Side-chain swaps in a nanobody designed against CutA

The target was the divalent-cation tolerance protein CutA from Pseudomonadota: MAVIAVLTNLPDSETAFNLAREVVHLRLAACANVLAPATSFYRWEGREEQATEVPVLIKSTPECYVRLESAIRKLHPYSLPEIIAWPLEGSPAYLRWVEQECQPEGAAVPKP

The starting nanobody, numbered sequentially along its chain, was: EVQLVESGGGLVQAGGSLRLSCVASGIDFDTAGLAWYRQPPGNERDWVATISRFGPQYADSVKGRFTVSRDNAKNTLYLQMNSLEPEDTATYYCWDYFNEIWGQGTLVTVSS

Backbone model:
């Protein structure tokens, strides 16, 4: 069994708080940390740009990932949201807690 | 137009095998979030399997017996079902998490 981190950057705190609250509520994540604002430097449509963003660090599982990405896509205001993920190692008790709190089968079954 | 079309269902004896297909059209299959669900007679739809960048995930009831896979060249998601039991009798549906669309379903009946 494994744990993953997922990082996404939101344009403001209100959007970040809403996303963090929702993914934990849906049991698609055990924890979502809304971090201090960051300055992002990037290229977009041929131009170098800079923006202030609010990172959200999500602790979840591979079993939840597709549902988690779906939730982020719906809640994120960008047309191309940053959604990146990587496997985590850490203290065994913490990783076990993450696995226990994430319940992909507990998420609502999509209606026809 | 987004469409998911399941096929491969039928009648099979307990202990037998069957492979289901879900052909997707109108979506970017390489980036799709797709899953198999099933609806036993008189019951709600239950999650069966999902395939993502982190590999396949399965419901506990099908682990070790079912294998989900995909063929990107054919835009097709597969479900290989081995060691079938009467409790596996259901209509099997393909689901697209990002477009929120169901296929029409394919019936699997497992007889004693």
């Amino acid at each position: 069994m494994a744990v993953i981190a997922v990082l996404t950057n939101l344009p403001d705190s209100e959007t970040a708080f809403n996303l963090a609250r929702e993914v934990v509520h849906l049991r698609l994540a055990a924890c979502a940390n809304v971090l201090a604002p960051a300055t992002s430097f990037y290229r977009w449509e041929g131009r170098e740009e800079q923006a202030t963003e609010v990172p959200v660090l999500i602790k979840s599982t591979p079993e939840c990932y597709v549902r988690l990405e779906s939730a982020i896509r719906k809640l994120h205001p960008y047309s191309l949201p940053e959604i990146i993920a990587w496997p985590l190692e850490g203290s065994p008790a913490y990783l076990r807690w993450v696995e226990q709190e994430c319940q992909p089968e507990g998420a609502a079954v999509p209606k026809p | 137009e987004v469409q998911l079309v399941e096929s491969g269902g039928g009648l099979v004896q307990a202990g037998g095998s069957l492979r289901l297909s879900c052909v997707a059209s109108g979506i970017d299959f390489d980036t799709a979030g797709l899953a198999w669900y099933r609806q036993p007679p008189g019951n709600e739809r239950d999650w069966v399997a999902t395939i993502s960048r982190f590999g396949p995930q399965y419901a506990d009831s099908v682990k070790g017996r079912f294998t989900v896979s995909r063929d990107n060249a054919k835009n097709t998601l597969y479900l290989q079902m081995n060691s079938l039991e009467p409790e596996d009798t259901a209509t099997y549906y393909c689901w697209d998490y990002f477009n929120e669309i169901w296929g029409q379903g394919t019936l699997v009946t497992v007889s004693s």

All structures and binding outcomes described here were predicted by a computer model, and none was measured.

1. The swaps Gly33Ile + Tyr97Asp + Phe98Asp were predicted to weaken binding greatly, leaving the starting design as the running best. In the binder's CDR3 loop, Tyr97 had rested against target Val66 and Arg67, and Phe98 against Val66, Glu69, Ser70 and Arg73 of the same helix. Gly33, in CDR1, had only grazed target Val66. The model could not place the variant reliably, so lost aromatic surface and crowding at position 33 were only possible explanations.

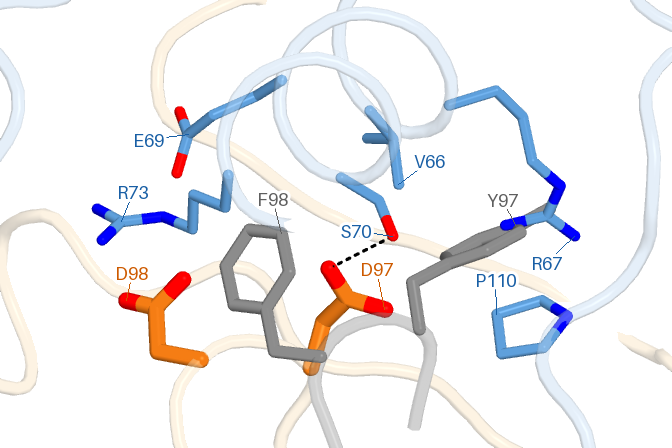
Tyr97Asp and Phe98Asp, with old side chains in gray, new ones in orange, and target residues including Val66, Arg67, Ser70 and Arg73 in blue. Each close-up shows one of several predicted models, with close polar atoms joined by dashes; some don't hold up in repeat predictions, and the text doesn't count them.

2. With Ser52Trp + Tyr97Ser, the nanobody was much less likely to bind, by the model, and no dependable complex emerged. Serine probably could not replace the ring of Tyr97 or its hydrogen bond to target Arg67. In CDR2, tryptophan may also have been too large where Ser52 had skimmed target Pro62 and Val66.

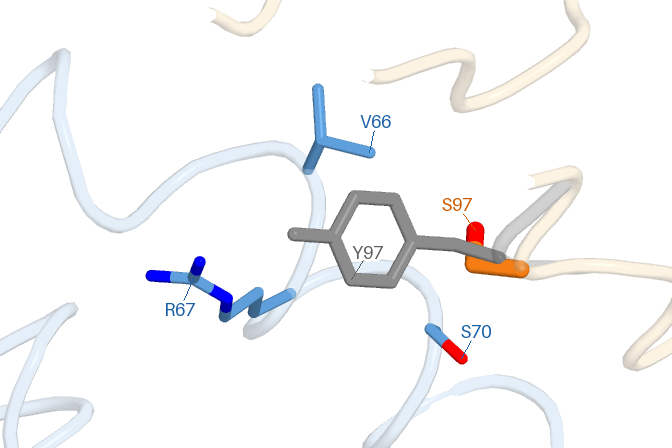
Tyr97Ser, overlaid on the earlier pose, beside target Val66, Arg67 and Ser70.

3. After Thr31Ser + Arg53Ile, computed binding went up, and both swaps were carried forward. Arg53 in CDR2 had made no lasting contact, whereas isoleucine settled against target Tyr65, a reasonable partner for a branched hydrocarbon. Binder residue 31 brushed target Arg73 both before and after. The new nonpolar contact was the visible difference, although neither swap was tested alone.

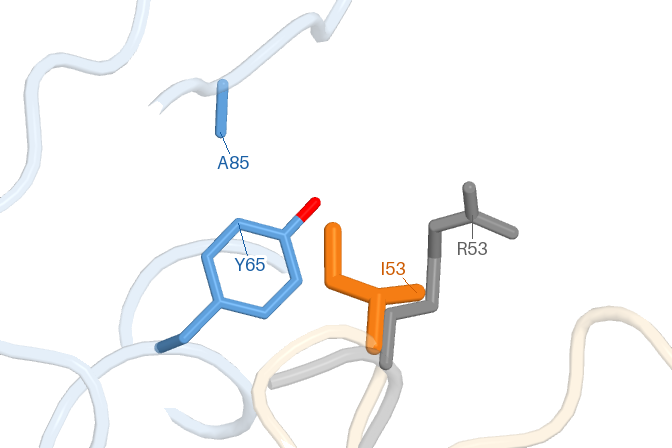
Arg53Ile with target Tyr65 and Ala85.

4. Gly33Leu + Phe54Tyr was expected to reduce affinity sharply and was dropped. Phe54 in CDR2 had occupied a largely hydrophobic patch formed by target Ile4, Pro62, Tyr65 and Ala85. Tyrosine added only a hydroxyl there, while leucine introduced a whole side chain where glycine had lain close to target Val66. Crowding at position 33 seemed the likelier problem, but the modelled complex was too uncertain to show it.

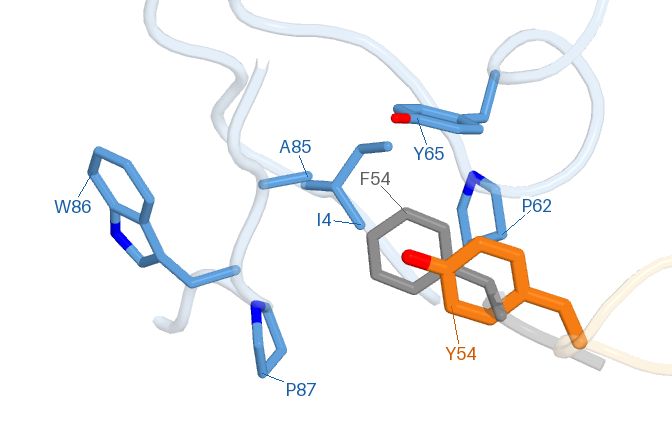
Phe54Tyr among target Ile4, Pro62, Tyr65 and Ala85.

5. The pair Phe54Tyr + Gln57Asn was predicted to strengthen binding and gave the new running best. Tyr54 stayed against target Ile4, Pro62 and Tyr65 but lost Ala85. Gln57 had leaned on target Pro62 and Glu63; the shorter asparagine instead formed a hydrogen bond to Glu105 in the target's C-terminal tail. Binder Thr50 left target Val66 and also bonded to Glu105, while framework Trp47 gained contact with target Gly106. A better hold on the tail plausibly explained the gain, and the tolerance of Tyr54 cast further suspicion on Leu33 in round 4.

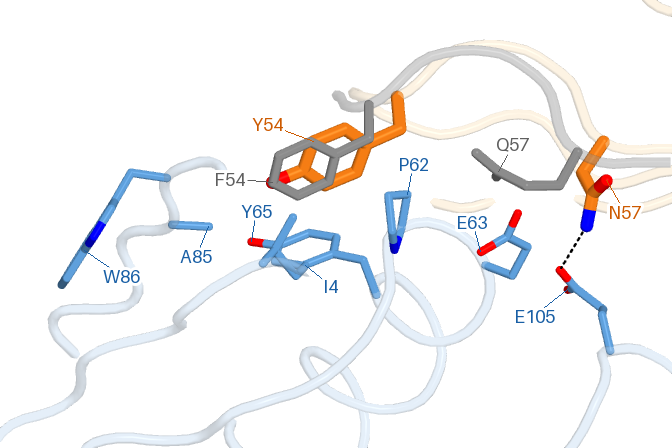
Phe54Tyr and Gln57Asn with target Ile4, Pro62, Glu63, Tyr65 and Glu105.

6. On making Asn57Leu + Phe98Tyr, computed binding went down steeply, and neither swap was kept. Leucine, with no polar side-chain group, gave up the bond to target Glu105 and lay against Glu63. Binder Trp47 and Thr50 also lost their close fit against the tail. Tyr98 gained a hydrogen bond to target Glu69 but left Val66. That bond, and a new one from binder Trp102 to the backbone of target Pro110, apparently did not cover the losses.

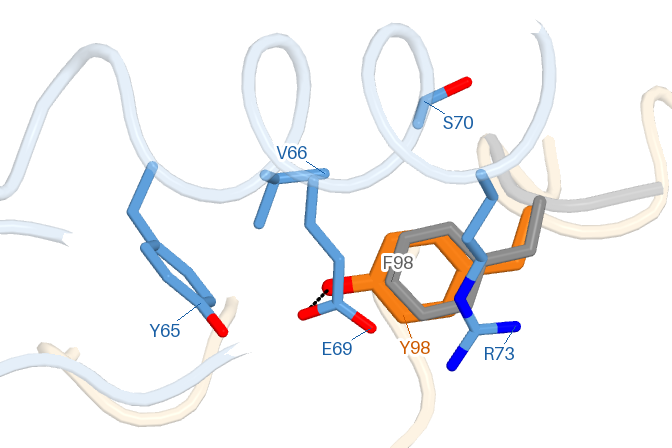
Phe98Tyr beside target Val66, Glu69, Ser70 and Arg73.

7. Ile53Val + Tyr97Ile left the nanobody far less likely to bind, by the model, with no trustworthy placement on CutA. In the running best, Tyr97 linked the target's helix and tail, lying on Val66 and Arg67 while hydrogen bonding to Glu105. Isoleucine presumably lacked the reach and polarity for this. Valine also shortened the side chain that met target Tyr65, and the two effects could not be separated.

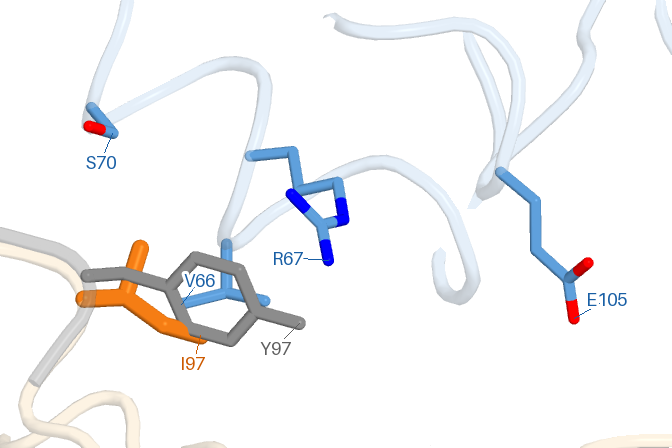
Tyr97Ile with target Val66, Arg67, Ser70 and Glu105.

8. Three tyrosines, Gly33Tyr + Trp95Tyr + Phe98Tyr, were predicted to weaken binding severely, and the model found no convincing arrangement of the chains. Binder Trp95 had supported Pro110 in the target's tail, and a smaller ring may have done so less well. Both Tyr98 and a bulky residue at position 33 had already appeared in poor variants, so no single swap could be blamed.

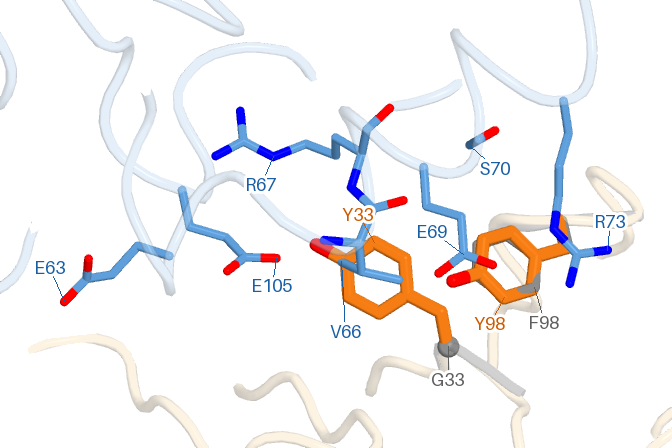
Phe98Tyr and Gly33Tyr, superimposed on the earlier pose, near target Glu63, Val66, Glu69 and Arg73.

9. For Thr50Asn + Tyr54Asp + Tyr97Phe, the expected reduction in affinity was large, and the binding geometry was unresolved. Binder Thr50 and Tyr97 had each offered a hydroxyl to target Glu105, and both hydroxyls were now gone. Aspartate meanwhile put a charge where a ring had covered target Ile4, Pro62 and Tyr65. Either kind of change could have been costly.

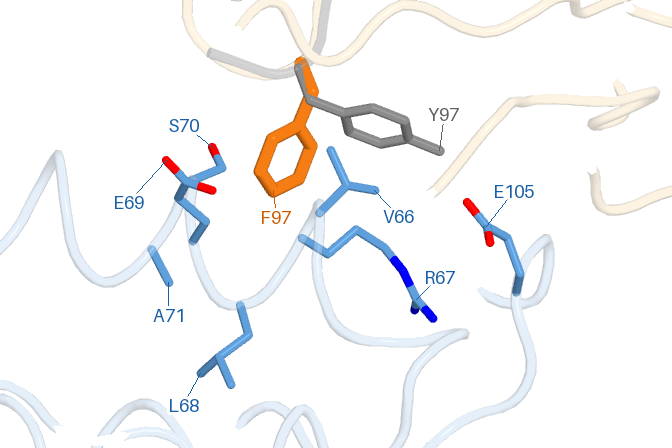
Tyr97Phe, laid onto the earlier pose, with target Val66, Arg67, Ser70 and Glu105.

10. Tyr97Asn + Phe98Leu sent computed binding far down, again without a reliable complex. These swaps removed both CDR3 rings that had covered the target helix from Val66 to Arg73. Leucine preserved nonpolar character at position 98, which suggested that this alone was insufficient once the neighbouring tyrosine was lost.

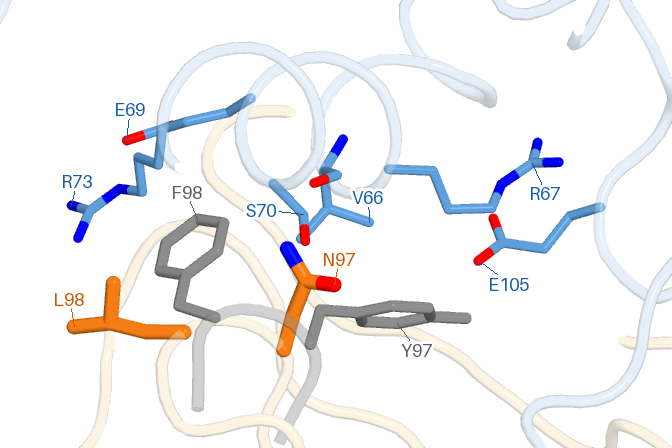
Tyr97Asn and Phe98Leu, overlaid on the earlier pose, beside target Val66, Arg67, Ser70 and Arg73.

11. The variant Thr50Val + Phe98His + Glu100Thr was much less likely to bind, by the model, and was set aside. Valine, shaped like threonine but without its hydroxyl, touched target Val66 instead of Glu105, and binder Asn57 lost its bond to Glu105 too. His98 stayed on the target helix but no longer reached Val66. Thr100 could not reproduce the salt bridge from binder Glu100 to target Lys74. Losing polar anchors on both helix and tail probably outweighed the extra tail contacts made by binder Trp102.

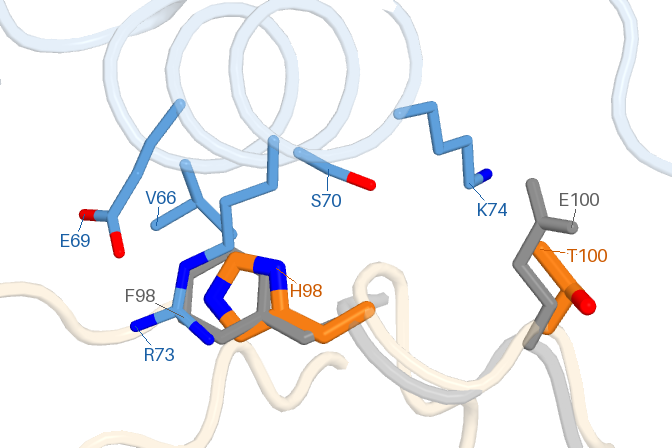
Phe98His and Glu100Thr with target Val66, Glu69, Ser70, Arg73 and Lys74.

12. Thr50Arg + Asn57Ser was expected to reduce affinity, so the running best stood. Although arginine could in principle pair with target Glu105, it lay against Val66 in the model, and Ser57 found no stable partner. The hydrogen bonds to Glu105 from binder positions 50, 57 and 97 all disappeared, as did the contact between binder Trp47 and target Gly106. A looser tail again seemed the likely cost.

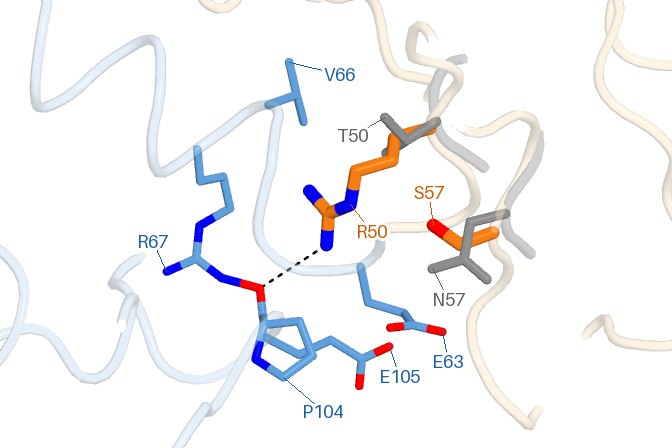
Thr50Arg and Asn57Ser near target Glu63, Val66, Arg67 and Glu105.

13. Together, Tyr54Trp + Tyr97Trp + Phe98Asp were expected to enhance affinity, and all three entered the running best. Trp54 retained target Ile4, Pro62 and Tyr65 and extended across the strand residues Ala85, Trp86 and Pro87. Trp97 gave up target Val66 and Glu105 but spanned Arg67 and Pro110, linking helix and tail in another way. Asp98 traded aromatic contact for a salt bridge to target Arg73 and a hydrogen bond to Ser70. The binder's backbone at 97 and 98 bonded to target Ser70 and Lys74, while Ser31 gained a backbone hydrogen bond with target Arg73. The credit could not be divided, but Asp98, part of a poor variant in round 1, was evidently acceptable in this company.

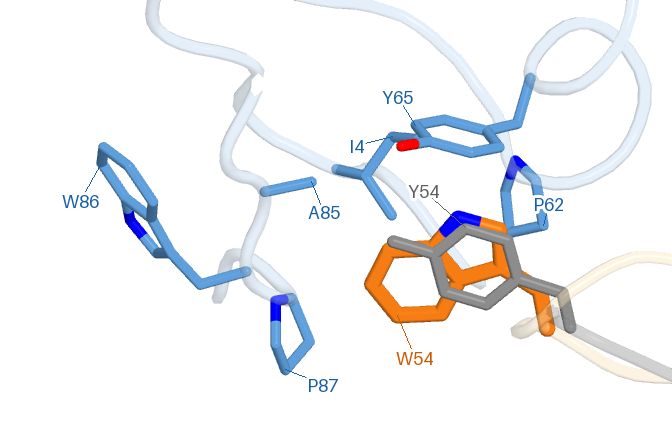
Tyr54Trp against target Ile4, Pro62, Tyr65, Ala85, Trp86 and Pro87.

14. With Thr50Asn + Trp97Tyr, computed binding went down, and the pair was discarded. The restored tyrosine recovered target Val66 and its hydrogen bond to Glu105, but did not reach Pro110. Asn50 touched only target Val66, binder Asn57 let go of Glu105, and binder Asp98 lost its backbone bond to target Lys74. The tyrosine's regained contacts seemingly fell short of replacing that network.

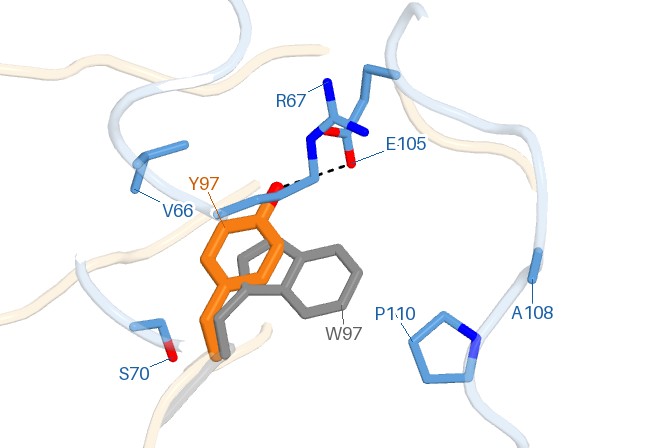
Trp97Tyr with target Val66, Arg67, Ser70, Glu105 and Pro110.

15. Gly33Trp + Trp54Met was predicted to weaken binding drastically, and the nanobody could not be positioned with any certainty. Gly33 had sat just within reach of target Val66 and Arg73, probably leaving little room for an indole. Flexible methionine also replaced the broad ring covering the target's hydrophobic patch. As in rounds 1, 4 and 8, enlarging position 33 coincided with the loss of a defined complex.

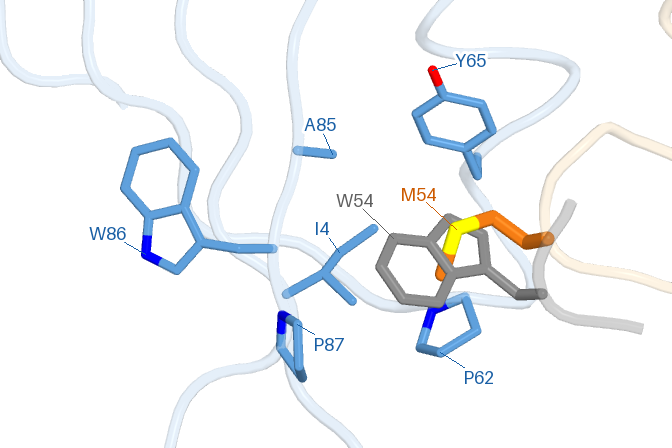
Trp54Met, superimposed on the earlier pose, among target Ile4, Pro62, Tyr65 and Trp86.

16. Trp54Phe + Glu100Gln made the nanobody less likely to bind, by the model, and was not retained. Phenylalanine still met target Ile4, Pro62, Tyr65 and Ala85 but stopped short of Trp86 and Pro87. Glutamine, close to glutamate in size but neutral, lost the salt bridge to target Lys74 and made no persistent contact. Ring area and charge may both have mattered.

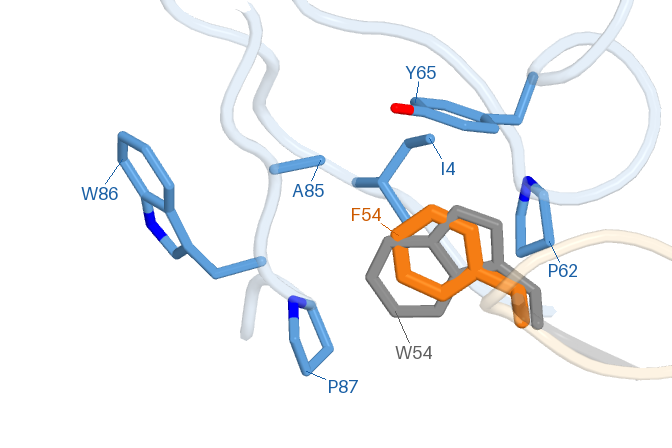
Trp54Phe with target Ile4, Pro62, Tyr65, Ala85, Trp86 and Pro87.

17. The combination Leu34Pro + Ser52Arg was expected to reduce affinity greatly and yielded no credible bound structure. Binder Leu34 had only lightly touched target Val66, and Ser52 had done the same with target Pro62, Tyr65 and Val66, so lost contacts did not explain the result. Proline may have distorted the binder's backbone, or arginine may have overfilled a narrow space.

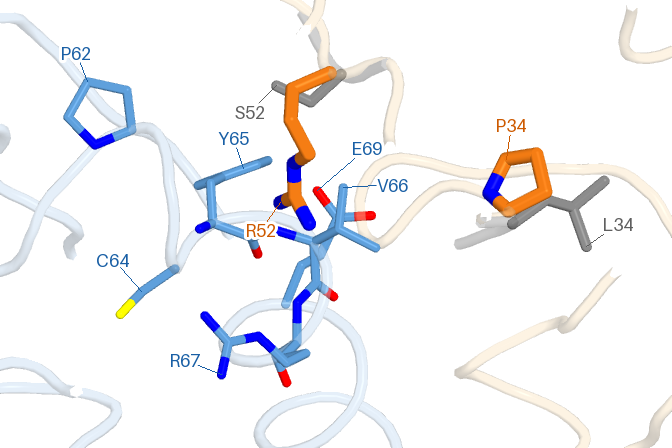
Ser52Arg and Leu34Pro, laid onto the earlier pose, near target Pro62, Tyr65 and Val66.

18. Following Ser31Arg + Trp97Val + Asp98Asn, computed binding fell a long way, and the nanobody shifted on the target. Val97 met target Val66 and Glu69 in place of Arg67 and Pro110. Neutral Asn98 lost the salt bridge to target Arg73, Arg31 made no sustained contact, and the CDR3 backbone bonds to target Ser70 and Lys74 vanished. Binder Arg45 also released target Pro112, and binder Thr50 lost its bond to Glu105. New contacts, including binder Asn57 with target Glu63, apparently compensated poorly.

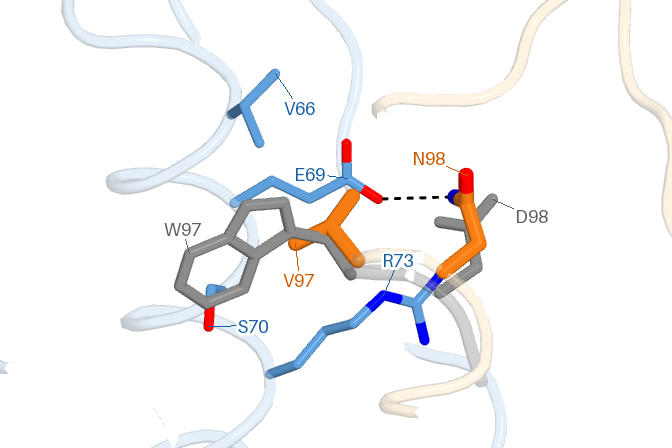
Trp97Val and Asp98Asn, with the old binder laid onto the new pose, beside target Val66, Glu69, Ser70 and Arg73.

19. Thr50Lys + Ile53Val was predicted to weaken binding substantially, leaving the running best unchanged. Val53 kept contact with target Tyr65. Lys50 formed a salt bridge with target Glu105 and a hydrogen bond to the backbone of Glu63, and binder Tyr37 also bonded to Glu105. However, binder Asn57 and Trp47 lost their holds on target Glu105 and Gly106, respectively. The long lysine may have disturbed the arrangement around the tail, but the contacts did not account for so large a drop.

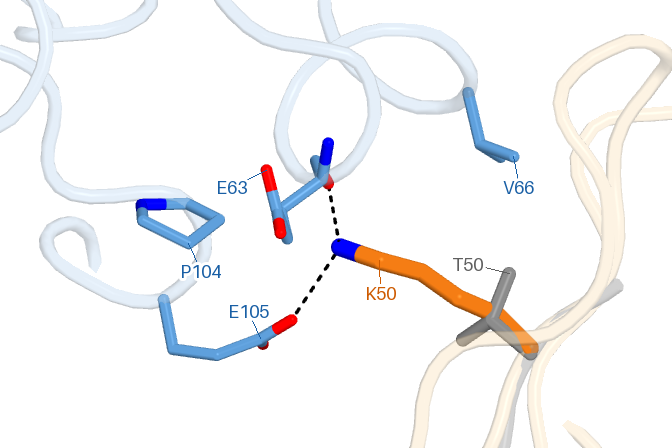
Thr50Lys with target Glu63, Val66, Pro104 and Glu105.

The best design overall came from round 13 and was far more likely to bind than the starting nanobody, by the model. It carried Thr31Ser + Arg53Ile + Phe54Trp + Gln57Asn + Tyr97Trp + Phe98Asp.

Its sequence was: EVQLVESGGGLVQAGGSLRLSCVASGIDFDSAGLAWYRQPPGNERDWVATISIWGPNYADSVKGRFTVSRDNAKNTLYLQMNSLEPEDTATYYCWDWDNEIWGQGTLVTVSS

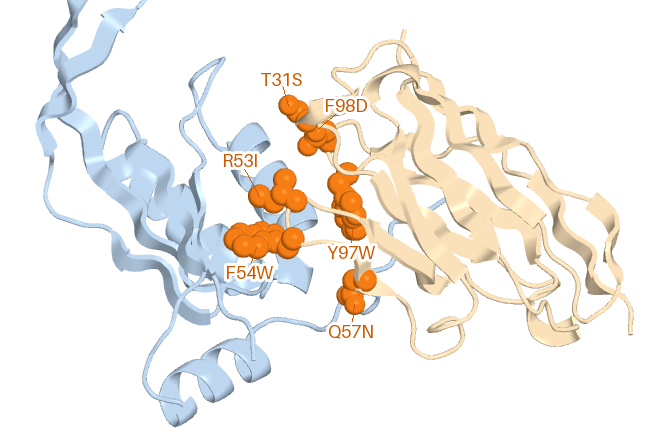
The whole final complex, with the target in pale blue, the binder in pale orange, and side chains that differ from the start as orange spheres.

The predictions favored a binder that engaged three neighbouring parts of CutA. At the hydrophobic patch, they favored a broad aromatic ring at binder position 54, with tryptophan reaching as far as target Trp86 and Pro87, and a nonpolar Ile53 against target Tyr65. Along the helix, they favored a large aromatic residue at binder position 97, tryptophan in the best design, with acidic residues at 98 and 100 facing target Arg73 and Lys74. At the tail, they favored the binder's compact polar Thr50 and Asn57 as partners for target Glu105. Binder Tyr37, Arg45, Trp47, Trp95 and Trp102 cradled that tail through to target Pro112.

The predictions disfavored variants with bulk at binder Gly33 or Ser52, proline at 34, a nonaromatic residue at 54 or 97, a neutral residue at 100, or any tested replacement of Thr50. Because the swaps always came in combination, these preferences remained inferences. Taken together, they favored extending aromatic coverage and pairing the helix's positive charges while preserving the hydrogen bonds from binder Thr50 and Asn57 to target Glu105.